# Mutating a minibinder against an ABM domain-containing protein

The target is an ABM domain-containing protein from Ceratobasidiaceae, and the sequence used may be a single domain of it.

Target sequence: MSNRYIVYITLTPKSSELLEDVRQVMLNTREMFLGLQGSISHDVGVTDGKVHVIETYESAADAERFEKIPEHDEMIQKLLPIVTPDIAVVKLSTVGASR

Starting binder, 71 residues: SEAMGSAILHEVFAVLRSGEETDDDAIVQRIADYIEEHFPDEFNASDDAREEILAEIRKLLENMQLLMGIR

Modelled complex:
Amino acid sequence: MSNRYIVYITLTPKSSELLEDVRQVMLNTREMFLGLQGSISHDVGVTDGKVHVIETYESAADAERFEKIPEHDEMIQKLLPIVTPDIAVVKLSTVGASR
Amino acid sequence: SEAMGSAILHEVFAVLRSGEETDDDAIVQRIADYIEEHFPDEFNASDDAREEILAEIRKLLENMQLLMGIR
Repeated sequence: MSNRYIVYITLTPKSSELLEDVRQVMLNTREMFLGLQGSISHDVGVTDGKVHVIETYESAADAERFEKIPEHDEMIQKLLPIVTPDIAVVKLSTVGASR
Repeated sequence: SEAMGSAILHEVFAVLRSGEETDDDAIVQRIADYIEEHFPDEFNASDDAREEILAEIRKLLENMQLLMGIR
């Protein structure tokens, strides 16, 4: 039985014309994410003009390791010119797993 | 303004990436000094305006720290 660690990111493109660019930055990050030890899933969705990213890890330490590699900073640098300042991040561990 | 908010976000990322400053209050002050230099009319418009900008800096700092794995 394992509790999982979730990082939920919400990104707002600076304009509707940039929505696909923001989505693509996050999809391009997925390949790197799936190559990391302890990654479980990387889901990217779009609703209400925002890009939502749900990253699921085996542990908080796995997330921290991904967040600190240089390629992660490069992803952030690609996002800065195309998203509004209102970047939201929620981090949580699952609780009460049924199995 | 959007330009000021974007400048705050860029400076928050740059300061955090440099690692030169790790104290949150010192980081906020450094970014506030930058904003006063580049957006003086907005920053100095009123005491309320300055307080709102400082609060925005703290919010953006916290969110970027979460994104970068610092918090």

The site spans a helical face of the target (D73, I76, Q77, L80), a loop around P85, and a strand running through I87, V89 and K91. The binder approaches it with helices 1 and 4 and its C-terminal tail. All structures and effects on binding are computed, reflecting a prediction model's assessment of the interface, and none is measured.

Each round mutates the baseline, the best design so far, and is compared with it.

## Round 1: L9->V

Binder L9, in helix 1, rests against target L80, P85 and I87. With valine there, predicted affinity is higher, and this design becomes the baseline.

V9 keeps L80 and P85 and trades I87 for T84. Binder E2 and S6 now reach target K14, and binder E56 meets P85, although the R17 hydrogen bond to target Q77 and the M64 contact with target I76 disappear. The shorter side chain may let the helix settle better against the loop.

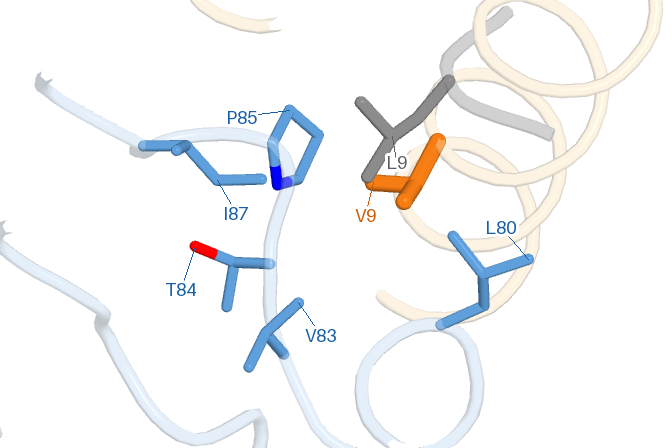
L9->V beside target L80, T84, P85 and I87, with the old side chain gray, the new one orange and target residues blue. Only one of the repeated predictions is pictured each time, with dashes for its possible hydrogen bonds; the description keeps to bonds found in a majority of the models.

## Round 2: V9->L + F13->Y + R17->Y

In helix 1, V9 touches target L80, T84 and P85, F13 lies against I76, Q77 and L80, and R17 only grazes D73 and Q77. Predicted affinity is about the same, so the baseline stays.

Y13 adds a hydrogen bond to Q77, and Y17 leans on D73. L9 touches L80 and V83, while binder E2 and E56 lose their contacts. Gains from the tyrosines may offset the return to leucine.

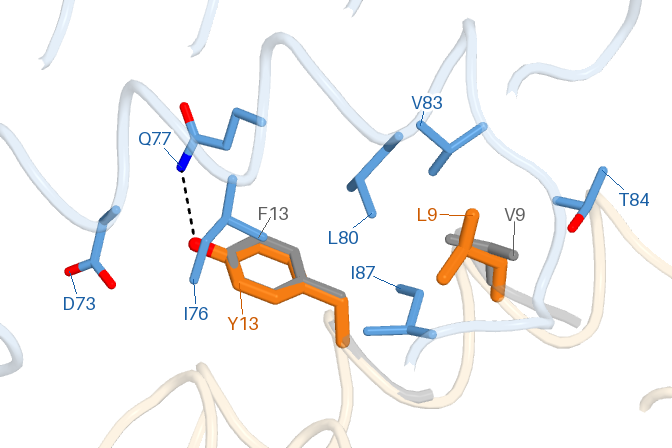
F13->Y and V9->L near target D73, I76, Q77, L80 and V83.

## Round 3: V9->I + N63->H + R71->K

Binder V9 sits by target L80 and the loop. N63, in helix 4, hydrogen-bonds to the backbone of target I87 and V89, and the backbone of the terminal R71 bonds to target K91. The combination has far lower predicted affinity and is discarded.

No reliable binding arrangement emerges. Histidine may fail to reproduce the strand-edge bonds of asparagine, but no mutation is isolated here.

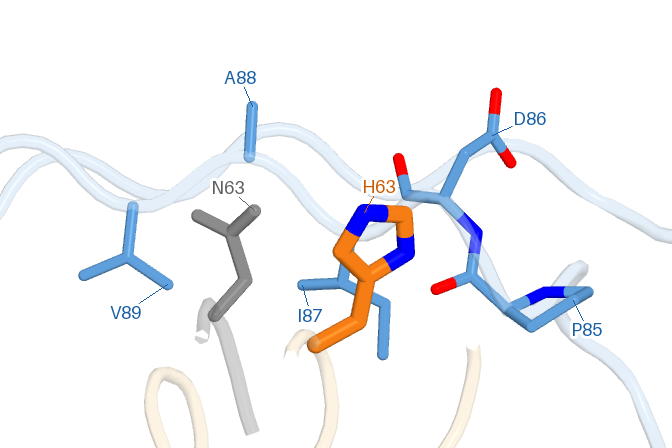
N63->H beside target I87, A88 and V89.

## Round 4: R17->K

Binder R17 makes only marginal contact with target D73 and Q77. Lysine leaves predicted affinity essentially unchanged and is not adopted.

K17 forms a salt bridge with D73. Such pairs compete with water at a protein surface, which may explain the lack of benefit.

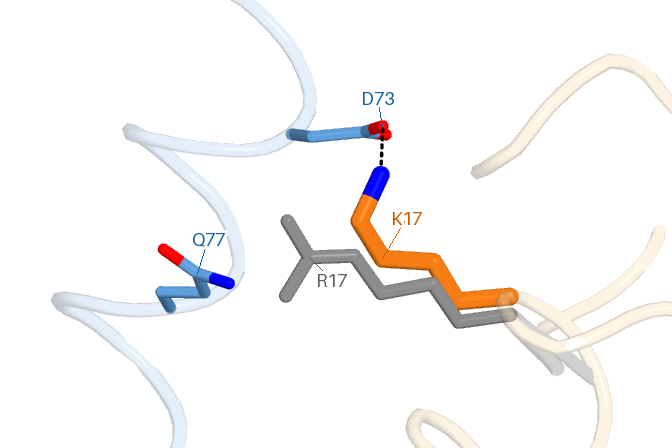
R17->K near target D73 and Q77.

## Round 5: V9->Y

Binder V9 nestles against target L80, T84 and P85. Predicted affinity is lower with tyrosine, and valine stays.

Y9 hydrogen-bonds to the backbone of target I76 and touches L79, L80, V83 and I87. Binder E2 and K59 gain salt bridges to target K14 and D86, but binder F13 loses L80. Despite the added contacts, the ring may be too large, shifting helix 1 from a better position.

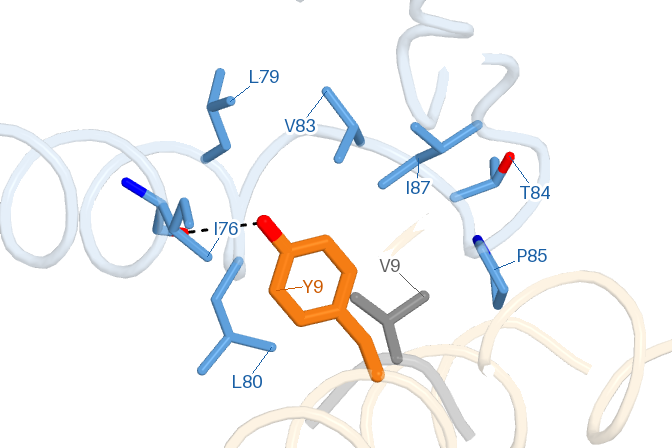
V9->Y among target I76, L79, L80, V83 and I87.

## Round 6: H10->W

Binder H10, in helix 1, touches target L80. The tryptophan variant has lower predicted affinity and is set aside.

W10 keeps L80 and adds P81, so the contacts do not explain the drop. The large, rigid ring may be awkward to accommodate.

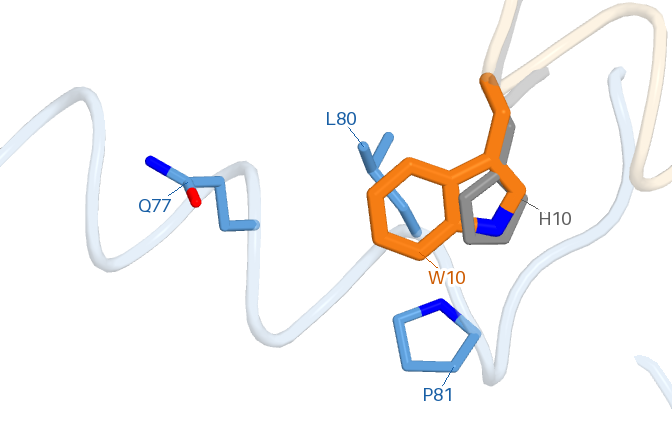
H10->W next to target L80 and P81.

## Round 7: N63->Y

Binder N63 lies against target I87 and A88 while bonding to the backbone of I87 and V89. With this single mutation, predicted affinity is much lower, and asparagine is retained.

The binder can no longer be placed with confidence. An asparagine amide can donate and accept hydrogen bonds along a strand edge, a geometry that aromatic rings probably cannot match. That would also fit the histidine of round 3.

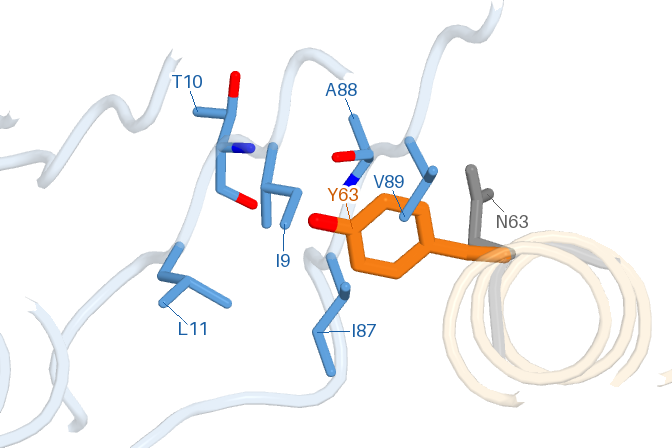
N63->Y, laid onto the earlier design's pose, beside target I87, A88 and V89.

## Round 8: S6->W + I8->R + L67->M

In helix 1, S6 hydrogen-bonds to target K14 and I8 touches target P85. Binder L67, in helix 4, sits among target I9, H72, I76 and V89. Predicted affinity is far lower, and none of these mutations is kept.

The modelled placement is uncertain. Bulk at position 6, charge at 8 or altered shape at 67 could each be responsible.

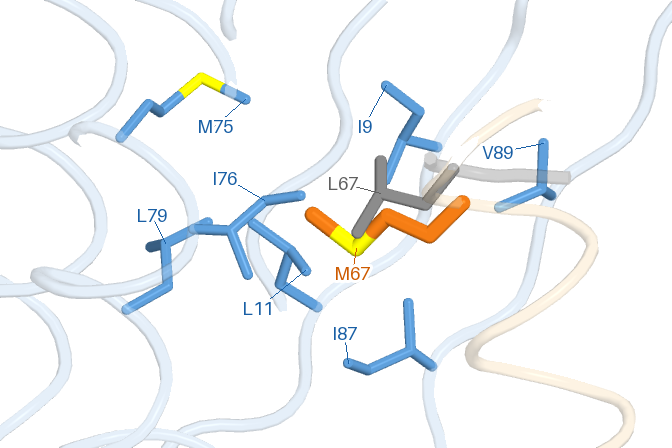
L67->M near target I9, I76, I87 and V89.

## Round 9: I8->M + F13->Y + R17->K

Binder I8 contacts target P85, F13 covers target I76, Q77 and L80, and R17 brushes D73 and Q77. Together the mutations give higher predicted affinity, and all three enter the baseline.

M8 stays on P85. Y13 keeps the ring contacts and hydrogen-bonds to D73 and Q77, while K17 pairs with D73. Binder H10 gains target P81 and M68 gains I76, though L67 leaves H72. Tyrosine plausibly suits this mixed polar and nonpolar patch, but the credit cannot be assigned. Lysine alone made little difference in round 4.

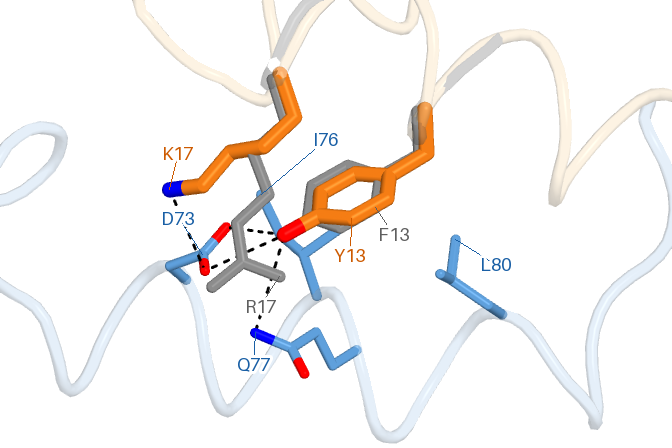
F13->Y and R17->K facing target D73, I76, Q77 and L80.

## Round 10: H10->R

Binder H10 now rests on target L80 and P81. Arginine gives about the same predicted affinity, and the baseline stands.

R10 has no persistent contact with the target, suggesting that the histidine's contacts contribute little.

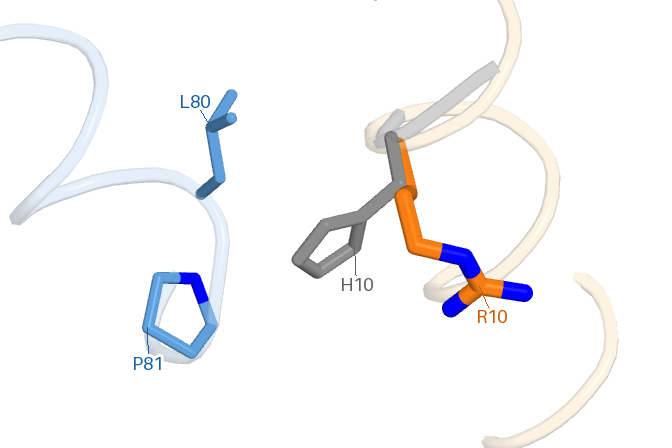
H10->R near target L80 and P81.

## Round 11: L60->A + L66->K + L67->I

These leucines belong to helix 4. L60 touches target P85 and I87, L66 touches V89 and K91, and L67 touches I9, I76 and V89. Predicted affinity is much lower, so the leucines remain.

A60 loses steady contact, K66 bonds to the V89 backbone but no longer lies along K91, and I67 exchanges target I9 for I87. Binder M8, V9 and Y13 also lose interactions. Reduced nonpolar packing probably unsettles both helices, though the individual effects are unresolved.

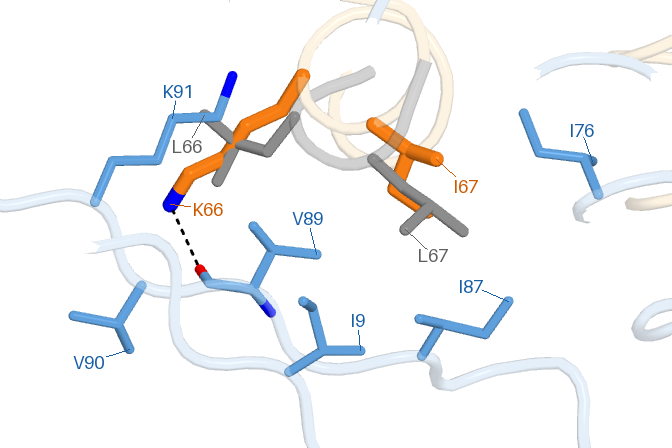
L67->I and L66->K beside target I9, I76, I87, V89 and K91.

## Round 12: M68->W

Binder M68, in helix 4, contacts target I76. For the tryptophan variant, predicted affinity is far lower, and methionine is kept.

W68 still touches I76, while binder H10 loses target P81 and R71 loses its bond to target K91. These small changes hardly explain so large a drop. A rigid indole may fit poorly where a flexible chain can adapt.

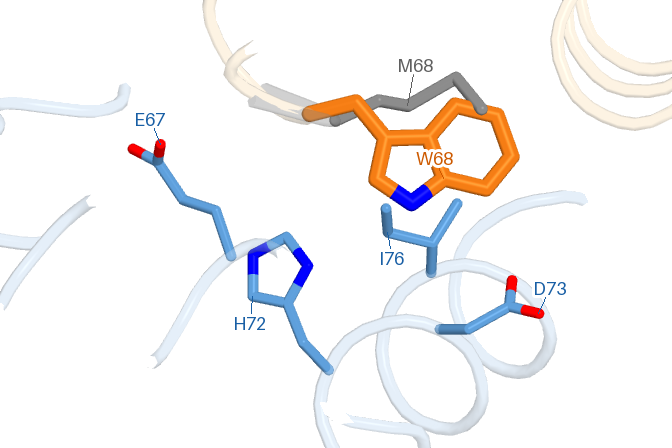
M68->W near target E67, H72, D73 and I76.

## Round 13: L66->M

Binder L66 lies along target V89 and K91, and its backbone bonds to K91. Predicted affinity barely moves, and the mutation is not carried forward.

M66 preserves these interactions and adds V90, while binder Y13 loses its bond to target Q77. Either medium-sized nonpolar side chain appears to suit this strand surface.

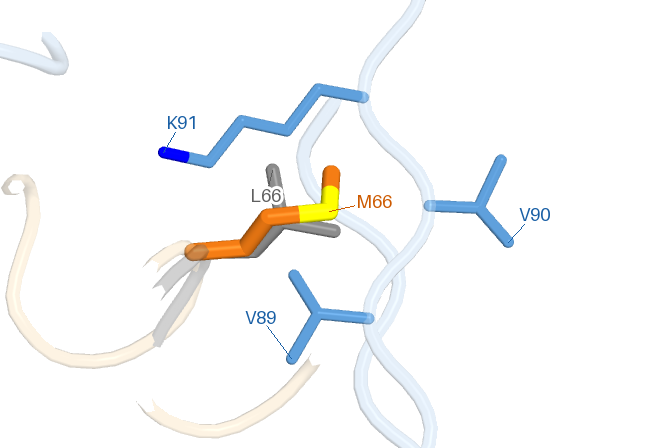
L66->M along target V89, V90 and K91.

## Round 14: K17->N

Binder K17 forms a salt bridge with target D73. Asparagine results in lower predicted affinity, so lysine stays.

N17 scarcely reaches D73, and binder Y13 loses its Q77 bond, a loss tolerated in round 13. Lost reach or charge may be the cause. The salt bridge itself seems an incomplete explanation, since arginine without one matched lysine in round 4.

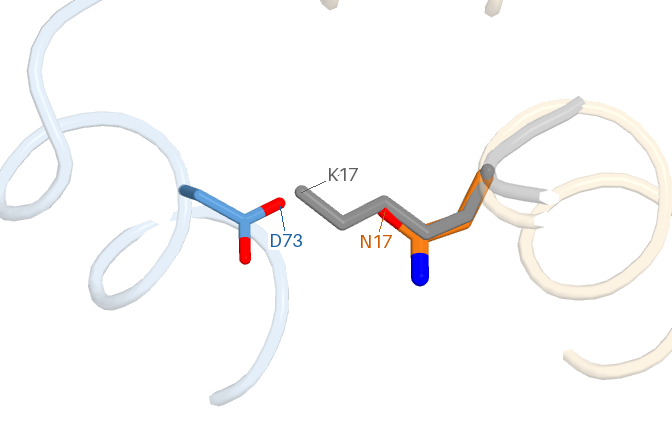
K17->N opposite target D73.

## Round 15: R71->Q

Binder R71 bonds to target K91 through its backbone. With glutamine, predicted affinity is similar, and the baseline is unchanged.

Q71 makes no lasting contact, and the bond from binder Y13 to target Q77 again disappears. The tail is probably mobile and contributes little.

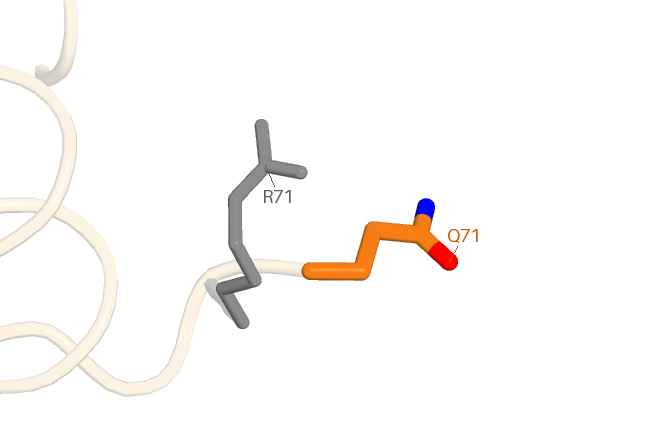
R71->Q, with no target residue close enough to be drawn.

## Round 16: Y13->I + L60->V + L67->V

Binder Y13 bonds to target D73 and Q77 and covers I76 and L80. L60 meets target P85 and I87, and L67 meets I9, I76 and V89. Predicted affinity is far lower, and the variant is dropped.

No dependable bound structure is obtained. Smaller, beta-branched side chains may leave gaps and favor helices less, but their separate effects are unknown.

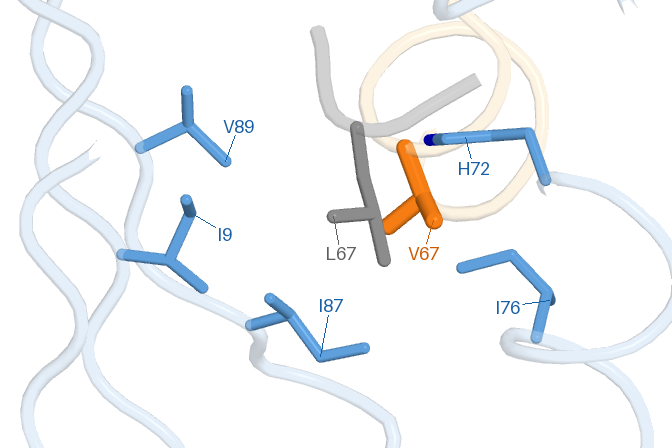
L67->V among target I9, H72, I76, I87 and V89.

## The final design and what the target favors

The best design is that of round 9, carrying I8->M + L9->V + F13->Y + R17->K. Its predicted affinity is far higher than that of the starting binder, and its interface is modelled with confidence.

Final sequence: SEAMGSAMVHEVYAVLKSGEETDDDAIVQRIADYIEEHFPDEFNASDDAREEILAEIRKLLENMQLLMGIR

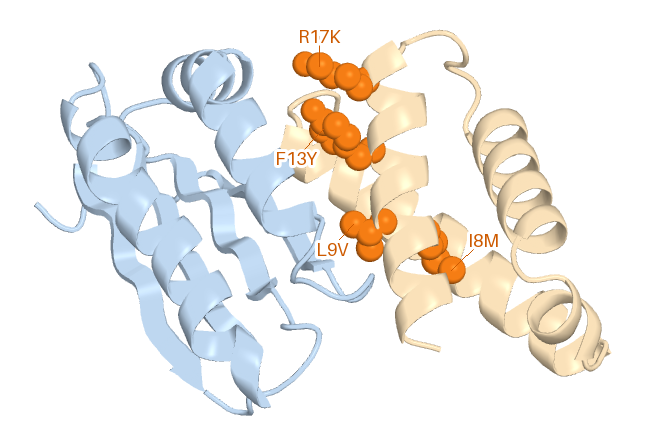
The final complex, with the target pale blue, the binder pale orange and side chains that differ from the start as orange spheres.

In helix 1, the predictions favor a compact valine at position 9 against target L80 and P85. They also favor, as a group, methionine at 8 on P85, tyrosine at 13 across D73, I76, Q77 and L80, and lysine at 17 facing D73.

In helix 4, they favor asparagine at 63 for bonding to the target's strand edge, leucine or methionine at 66, and methionine at 68 against target I76. Leucines at 60 and 67 appear worth keeping, although they were changed only alongside other mutations.

Binder position 10 tolerates arginine and 71 tolerates glutamine. The predictions disfavor large aromatic rings at 9, 10, 63 and 68, and a short, neutral asparagine at 17. Well-fitting side chains appear to matter more here than additional contacts.